The target is profilin from Eumalacostraca: MSWNTYVENLENTNNVAKAAICGQDGSTWACSQGWNISPQEAQTLAAAFKDSSVLVEKGMFVGGERFVYLSGDDEVLRGRKGQTGLHVSKTKSAIIIGFYQDPTQPSQCAKEVDNVAEYLKSQNL

The starting design is a 65-residue minibinder: NAQIEKEALEDLEILMDDRGFSPEAREAAIKEFKRLMKEKGRLGMKELHEIAKKYKEIYDRLANQ

Folding the sequences together gives this model.
Amino acid sequence: MSWNTYVENLENTNNVAKAAICGQDGSTWACSQGWNISPQEAQTLAAAFKDSSVLVEKGMFVGGERFVYLSGDDEVLRGRKGQTGLHVSKTKSAIIIGFYQDPTQPSQCAKEVDNVAEYLKSQNL
Amino acid sequence: NAQIEKEALEDLEILMDDRGFSPEAREAAIKEFKRLMKEKGRLGMKELHEIAKKYKEIYDRLANQ
């Protein structure tokens, strides 16, 4: 299964408006059409699971947009900007970024993104 | 400067919504936000997180009495 298929499957749930899968080094493995996530943005998110201080101080940046950092732990980061939001999960090899828009609830996007993360973890990724 | 305050207040509102602030906690947090904005002219995300944390903790403790 290609990395693009994972992004397409997320979009097809209708609970994730845009998605991306990035390596821990910030490289983009797959991303929704028209969404451009820089290596710097992805690297900052990947590092934040161990230390969220940059996100608390500066916010979460994805696709050139700043989201208010809401909360996170060593597995998940959450952000919000107006009527849009982010749910970011990590695996050993990657981070999975889900973007949602109202009326999609944060938990709906979270479930879809986390399902992909759990599957990749079950495959030792 | 009114735009700076508006944007910072929107960010604080996002934090308060996420954390489920009571109307009373929200009112108190906004009052402190406005006081600090007047004194400092600008509040960053770190200060907004500190305001949200403080007033959530205060009002959660009051609700447990």

Every structure and every shift in binding described here is a computed prediction, not a measurement.

The first step changes Met45, which sits on the binder's third helix against the target's Val68. Does Met45Leu raise predicted binding? It does, and this design becomes the parent sequence, the one that further changes are made on and compared with. Leucine keeps Val68 and also meets the target's Lys58 and Arg66, probably fitting against the hydrocarbon stems of their side chains.

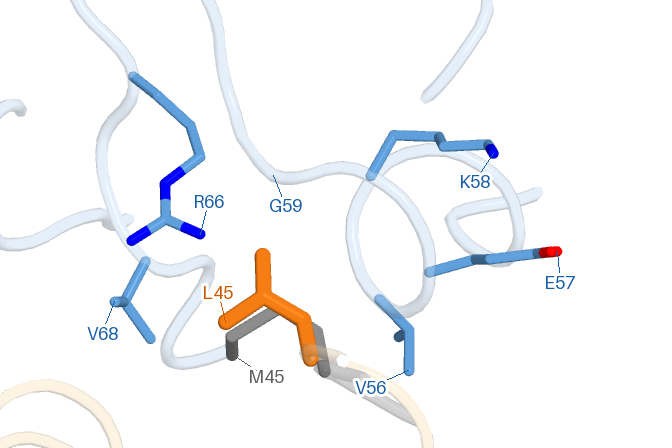
Met45Leu, with the old side chain in gray, the new one in orange and target residues, including Lys58, Arg66 and Val68, in blue. Dashes in these pictures mark polar contacts in a single prediction; a bond that most other predictions lack is treated as absent in the text.

On the binder's first helix, Ile14 rests on the target's Val68 and Arg80. Does Ile14Tyr leave predicted binding better or worse? Far worse. Tyrosine keeps Arg80 and hydrogen-bonds to the backbone of the target's Gly82, but leaves Val68. New contacts form nearby, yet binder Leu15 also loses Val68, and binder Asp11 loses its salt bridge to target Arg66. The bulky ring seems to unseat the helix.

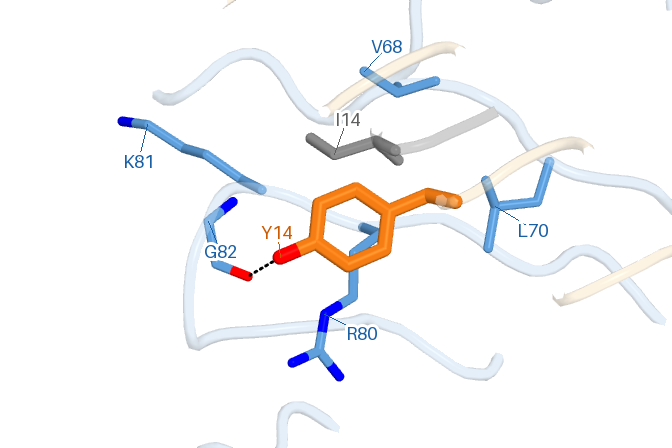
Ile14Tyr beside the target's Val68, Arg80 and Gly82.

Besides pairing with Arg66, the binder's Asp11 touches the target's Val68. Is there any binding penalty from Asp11Gln? Yes, a large one is predicted. Glutamine still reaches Val68, but the salt bridge is gone, and binder Leu45 slips off target Lys58. A neutral amide is apparently no substitute for the negative charge.

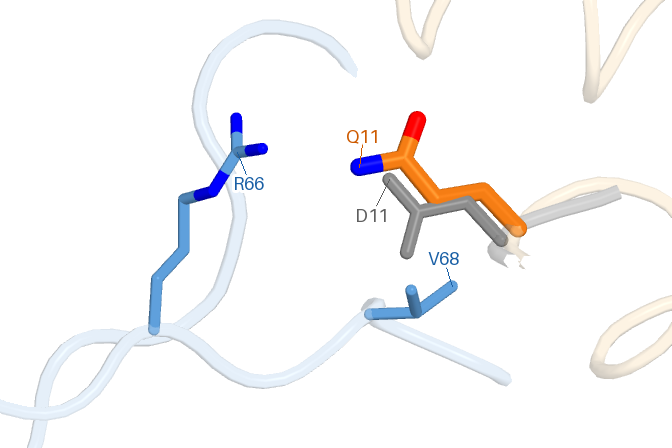
Asp11Gln with the target's Arg66 and Val68.

Further along the first helix, binder Asp18 lies against the target's Leu70 and forms a salt bridge with its Arg78. Does Asp18Asn strengthen binding? No, it is predicted to weaken it. Asparagine keeps Leu70 but loses the bridge. As the two side chains are nearly the same shape, charge is the likely difference.

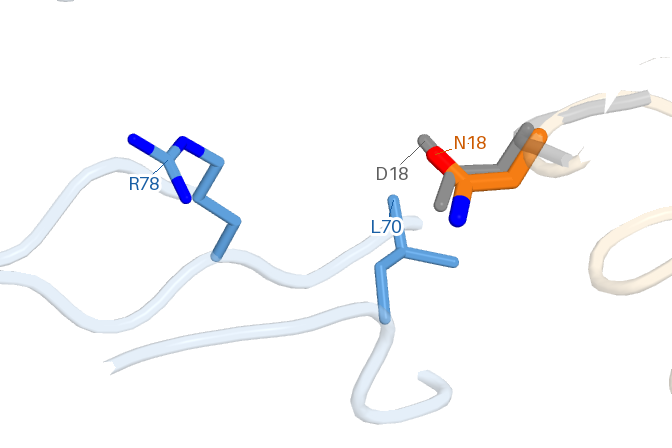
Asp18Asn with the target's Leu70 and Arg78.

His49, on the binder's third helix, touches the target's Val56 and Tyr69 and hydrogen-bonds to the Tyr69 backbone. Is His49Tyr better or worse than the parent sequence? Neither: predicted binding is about equal, so histidine stays. Tyrosine gives up the packing against Tyr69, and binder Lys46 parts from target Glu57. The Val56 contact and the backbone hydrogen bond survive, which may be enough.

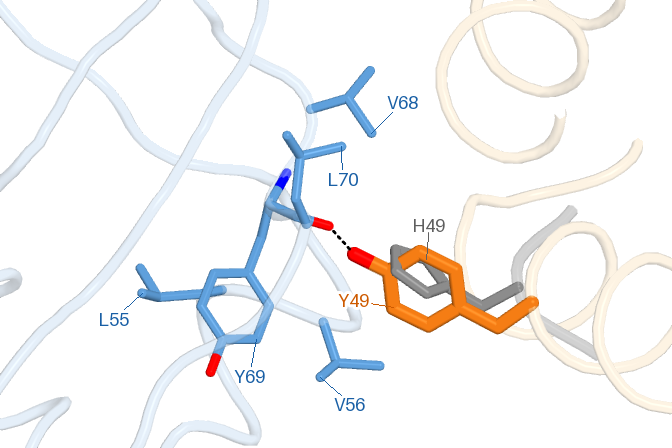
His49Tyr near the target's Val56, Val68 and Tyr69.

In the parent sequence, that same third-helix Lys46 leans on the target's Glu57. Does Lys46Ala cost any binding? No cost is predicted, and no bonus either, so lysine stays. Alanine only grazes the target's Val56 and Glu57, suggesting that the long side chain contributes little.

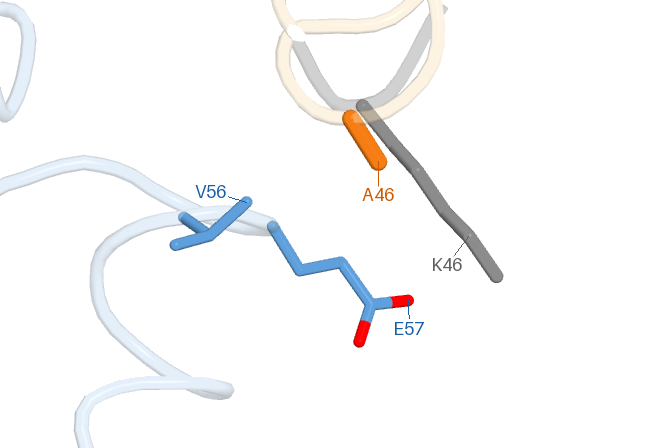
Lys46Ala opposite the target's Val56 and Glu57.

The next step returns to binder His49 and its hold on target Val56 and Tyr69. Does His49Leu improve computed binding? No, it lowers it. Leucine touches only Val56, and neighboring contacts reshuffle, with both gains and losses. Its side chain cannot hydrogen-bond to the Tyr69 backbone, a plausible source of the drop.

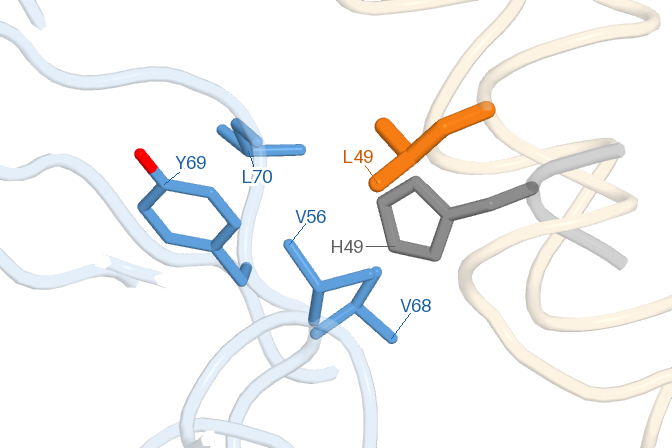
His49Leu with the target's Val56, Tyr69 and Leu70.

The binder's Leu45 sits among the target's Lys58, Arg66 and Val68. Does Leu45Tyr make for better or worse binding? Worse, by prediction. Tyrosine keeps those partners, reaches target Gly59 and hydrogen-bonds to Arg66, while binder Lys46 loses target Glu57. These contacts don't readily explain the decline, though the ring may be too large to sit comfortably.

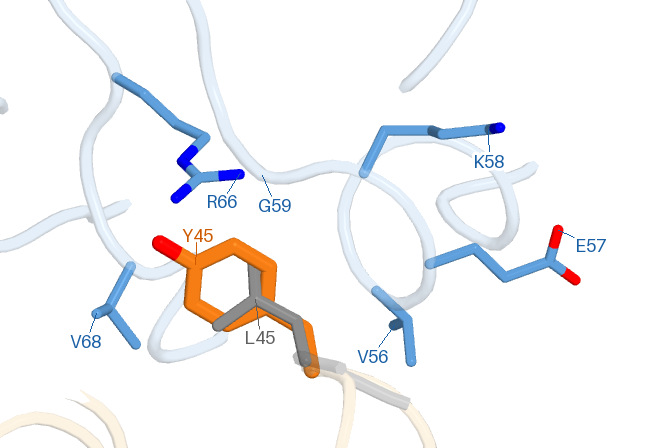
Leu45Tyr among the target's Lys58, Gly59, Arg66 and Val68.

Is there a penalty when Leu45His replaces that same leucine beside Lys58, Arg66 and Val68? None in predicted binding, but no gain either, so leucine stays. Histidine touches the target from Val56 through Gly59, keeps Val68, and hydrogen-bonds to Arg66 and the Tyr69 backbone. The new bonds may only repay the cost of taking a polar ring out of water.

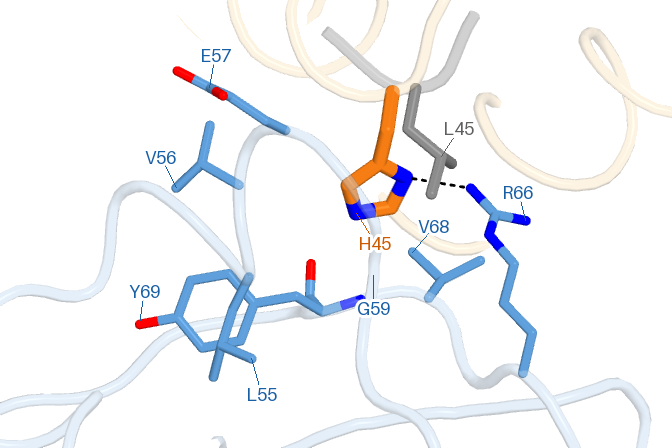
Leu45His with the target's Val56, Gly59, Arg66, Val68 and Tyr69.

Back on the first helix, binder Asp18 engages the target's Leu70 and Arg78. Does Asp18Val raise binding? No, predicted binding falls sharply. The binder can no longer be placed reliably on the target, so there are no contacts to interpret. Valine removes the charge, as asparagine does, but is also nonpolar and less suited to a helix, which might explain the steeper fall.

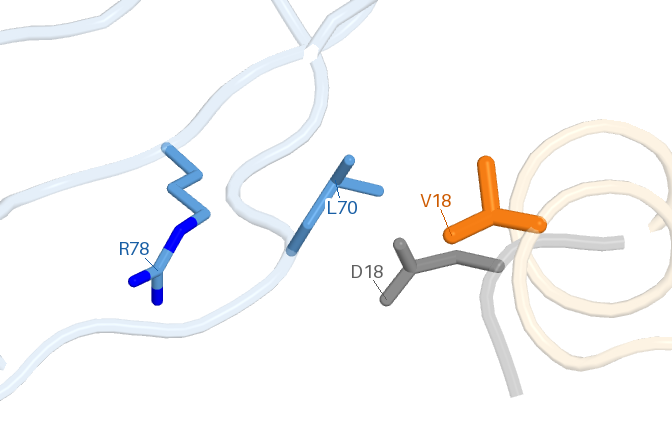
Asp18Val alongside the target's Leu70 and Arg78.

Leu45Val shortens the binder side chain that spans the target's Lys58, Arg66 and Val68. Is modelled binding better or worse for it? Much worse. Valine loses all of those partners and meets only the target's Val56. It is still hydrophobic, so the problem is probably reach.

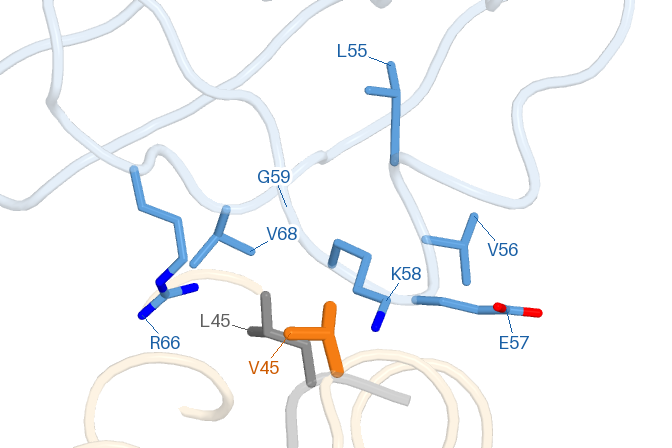
Leu45Val near the target's Val56, Lys58, Arg66 and Val68.

Binder Ile14 offers a nonpolar surface to the target's Val68 and Arg80. Any penalty from Ile14Gln? Yes, a heavy one in predicted binding. Glutamine keeps both partners and adds a hydrogen bond to the backbone of target Gly82, so the contacts alone don't account for it. Together with the tyrosine result, this suggests a preference for a compact, nonpolar side chain.

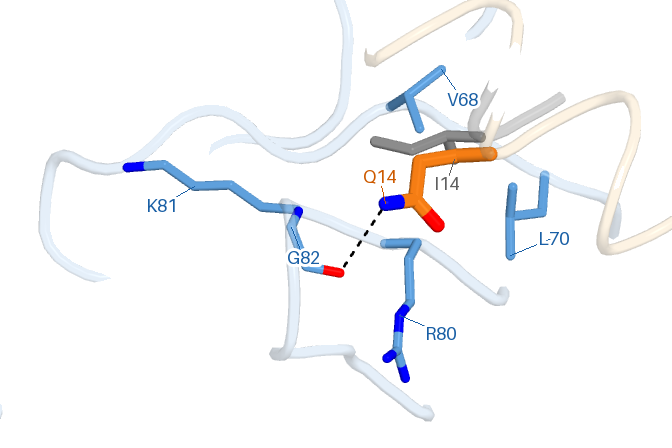
Ile14Gln with the target's Val68, Arg80 and Gly82.

His49Val replaces the binder ring that touches target Val56 and bonds to the Tyr69 backbone. Does binding go up? No, it is predicted to drop steeply. Valine loses Tyr69 and merely brushes Val56. It seems to lack both the polar group and the length this position calls for.

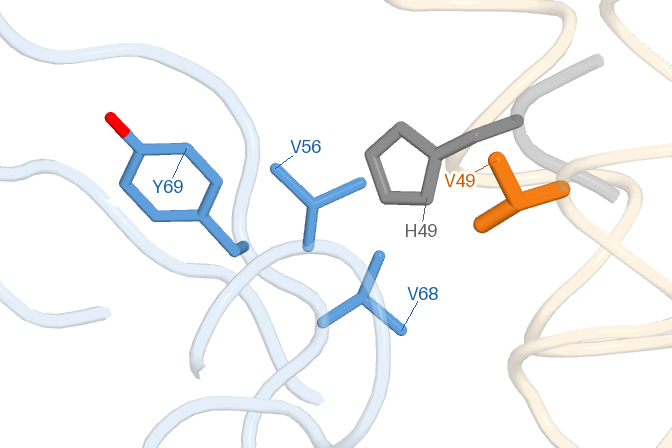
His49Val facing the target's Val56, Val68 and Tyr69.

Leu15, on the binder's first helix, lies against the target's Val68. Does Leu15Lys bind better or worse than the parent sequence? Far worse is the prediction, and no trustworthy bound arrangement emerges. One possible reason is that a positive charge is unwelcome against a nonpolar residue on a face already rich in arginine.

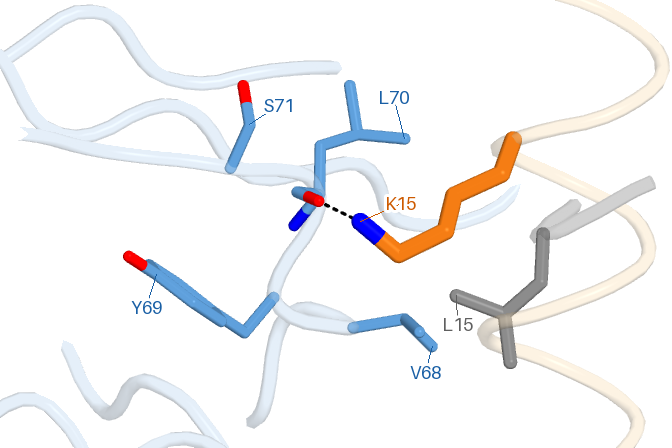
Leu15Lys beside the target's Val68, Tyr69, Leu70 and Ser71.

His49Asp puts an acid where the binder's histidine meets target Val56 and Tyr69. Is there a price to pay? Yes, computed binding weakens. Aspartate keeps Val56 but loses Tyr69, hydrogen bond included, and binder Lys46 leaves target Glu57. Polarity alone appears insufficient, since only histidine and tyrosine make that bond from this position.

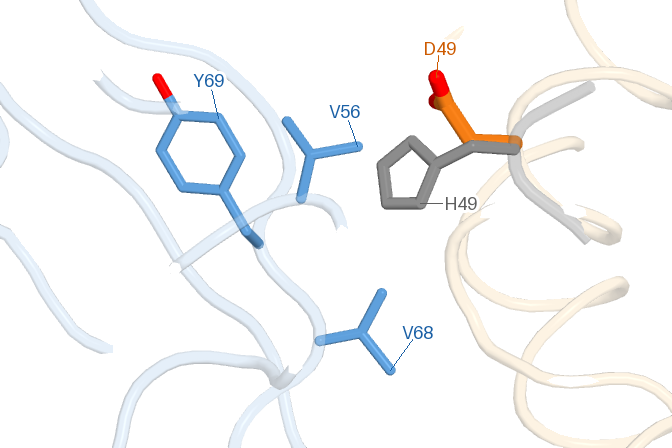
His49Asp with the target's Val56, Val68 and Tyr69.

Lys31, on the binder's second helix, has no lasting contact with the target. Does Lys31Ala raise predicted binding? It does, and the change joins Met45Leu in the parent sequence. Alanine has no lasting contact either, so the interface offers no explanation. Its strong preference for helices might steady the fold.

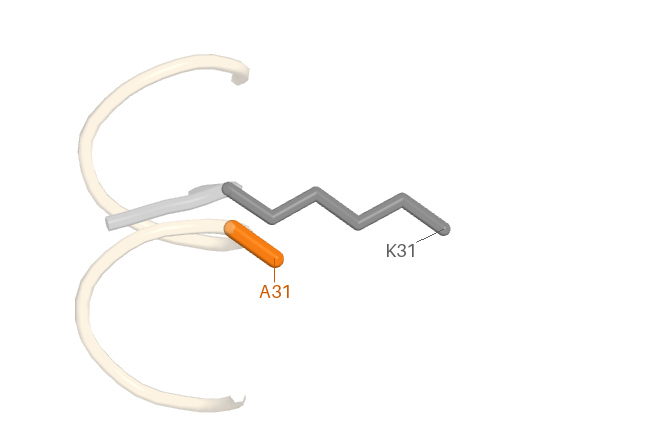
Lys31Ala, with no target residue near enough to be drawn.

Leu62, near the end of the binder's third helix, also lacks a consistent partner on the target. Does Leu62Lys leave binding better or worse? Better, by prediction, and the change is kept. Lysine finds no consistent partner either, so contacts don't explain the gain. A charged side chain may simply suit this spot if it faces water.

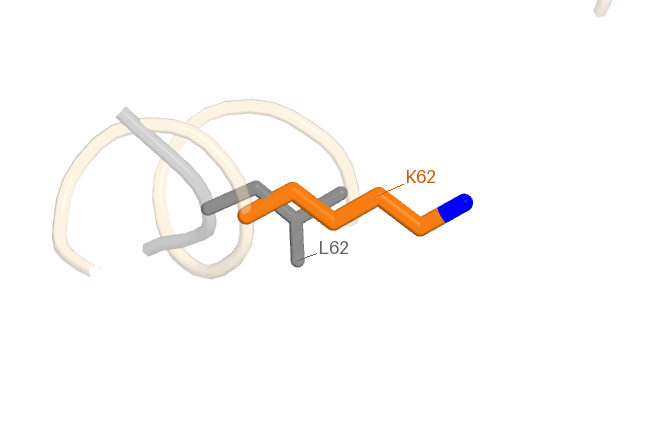
Leu62Lys, with no target residue close enough to show.

The best design combines Met45Leu, Lys31Ala and Leu62Lys. Its interface is modelled with confidence, and it is predicted to bind far better than the starting design.

Its sequence is: NAQIEKEALEDLEILMDDRGFSPEAREAAIAEFKRLMKEKGRLGLKELHEIAKKYKEIYDRKANQ

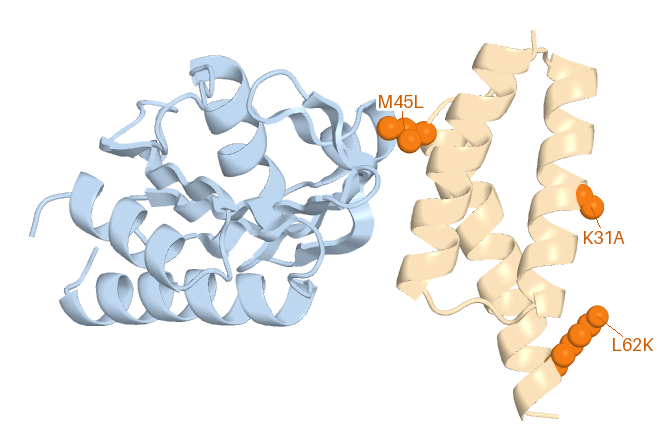
The final complex, with the target in pale blue, the binder in pale orange and the side chains from Met45Leu, Lys31Ala and Leu62Lys as orange spheres.

For this profilin, the predictions favor a binder that covers the target's strand residue Val68 with nonpolar side chains and meets the nearby arginines with acids. On the binder's first helix, Ile14 and Leu15 supply the cover, while Asp11 and Asp18 pair with target Arg66 and Arg78. On its third helix, position 45 does best with a medium-sized side chain that reaches target Lys58, Arg66 and Val68: leucine, with histidine about equal. Position 49 favors histidine or tyrosine, rings that can hydrogen-bond to the backbone of target Tyr69. Binder Lys46 appears dispensable, and alanine at 31 and lysine at 62 help without steadily touching the target.

The predictions argue against neutralizing either binder aspartate, placing bulky or polar residues at 14, or putting a positive charge at 15. They also disfavor side chains as short as valine or as large as tyrosine at 45, and those that give up the backbone hydrogen bond at 49. Extra contacts alone are a poor guide, as several changes add hydrogen bonds and still lower predicted binding.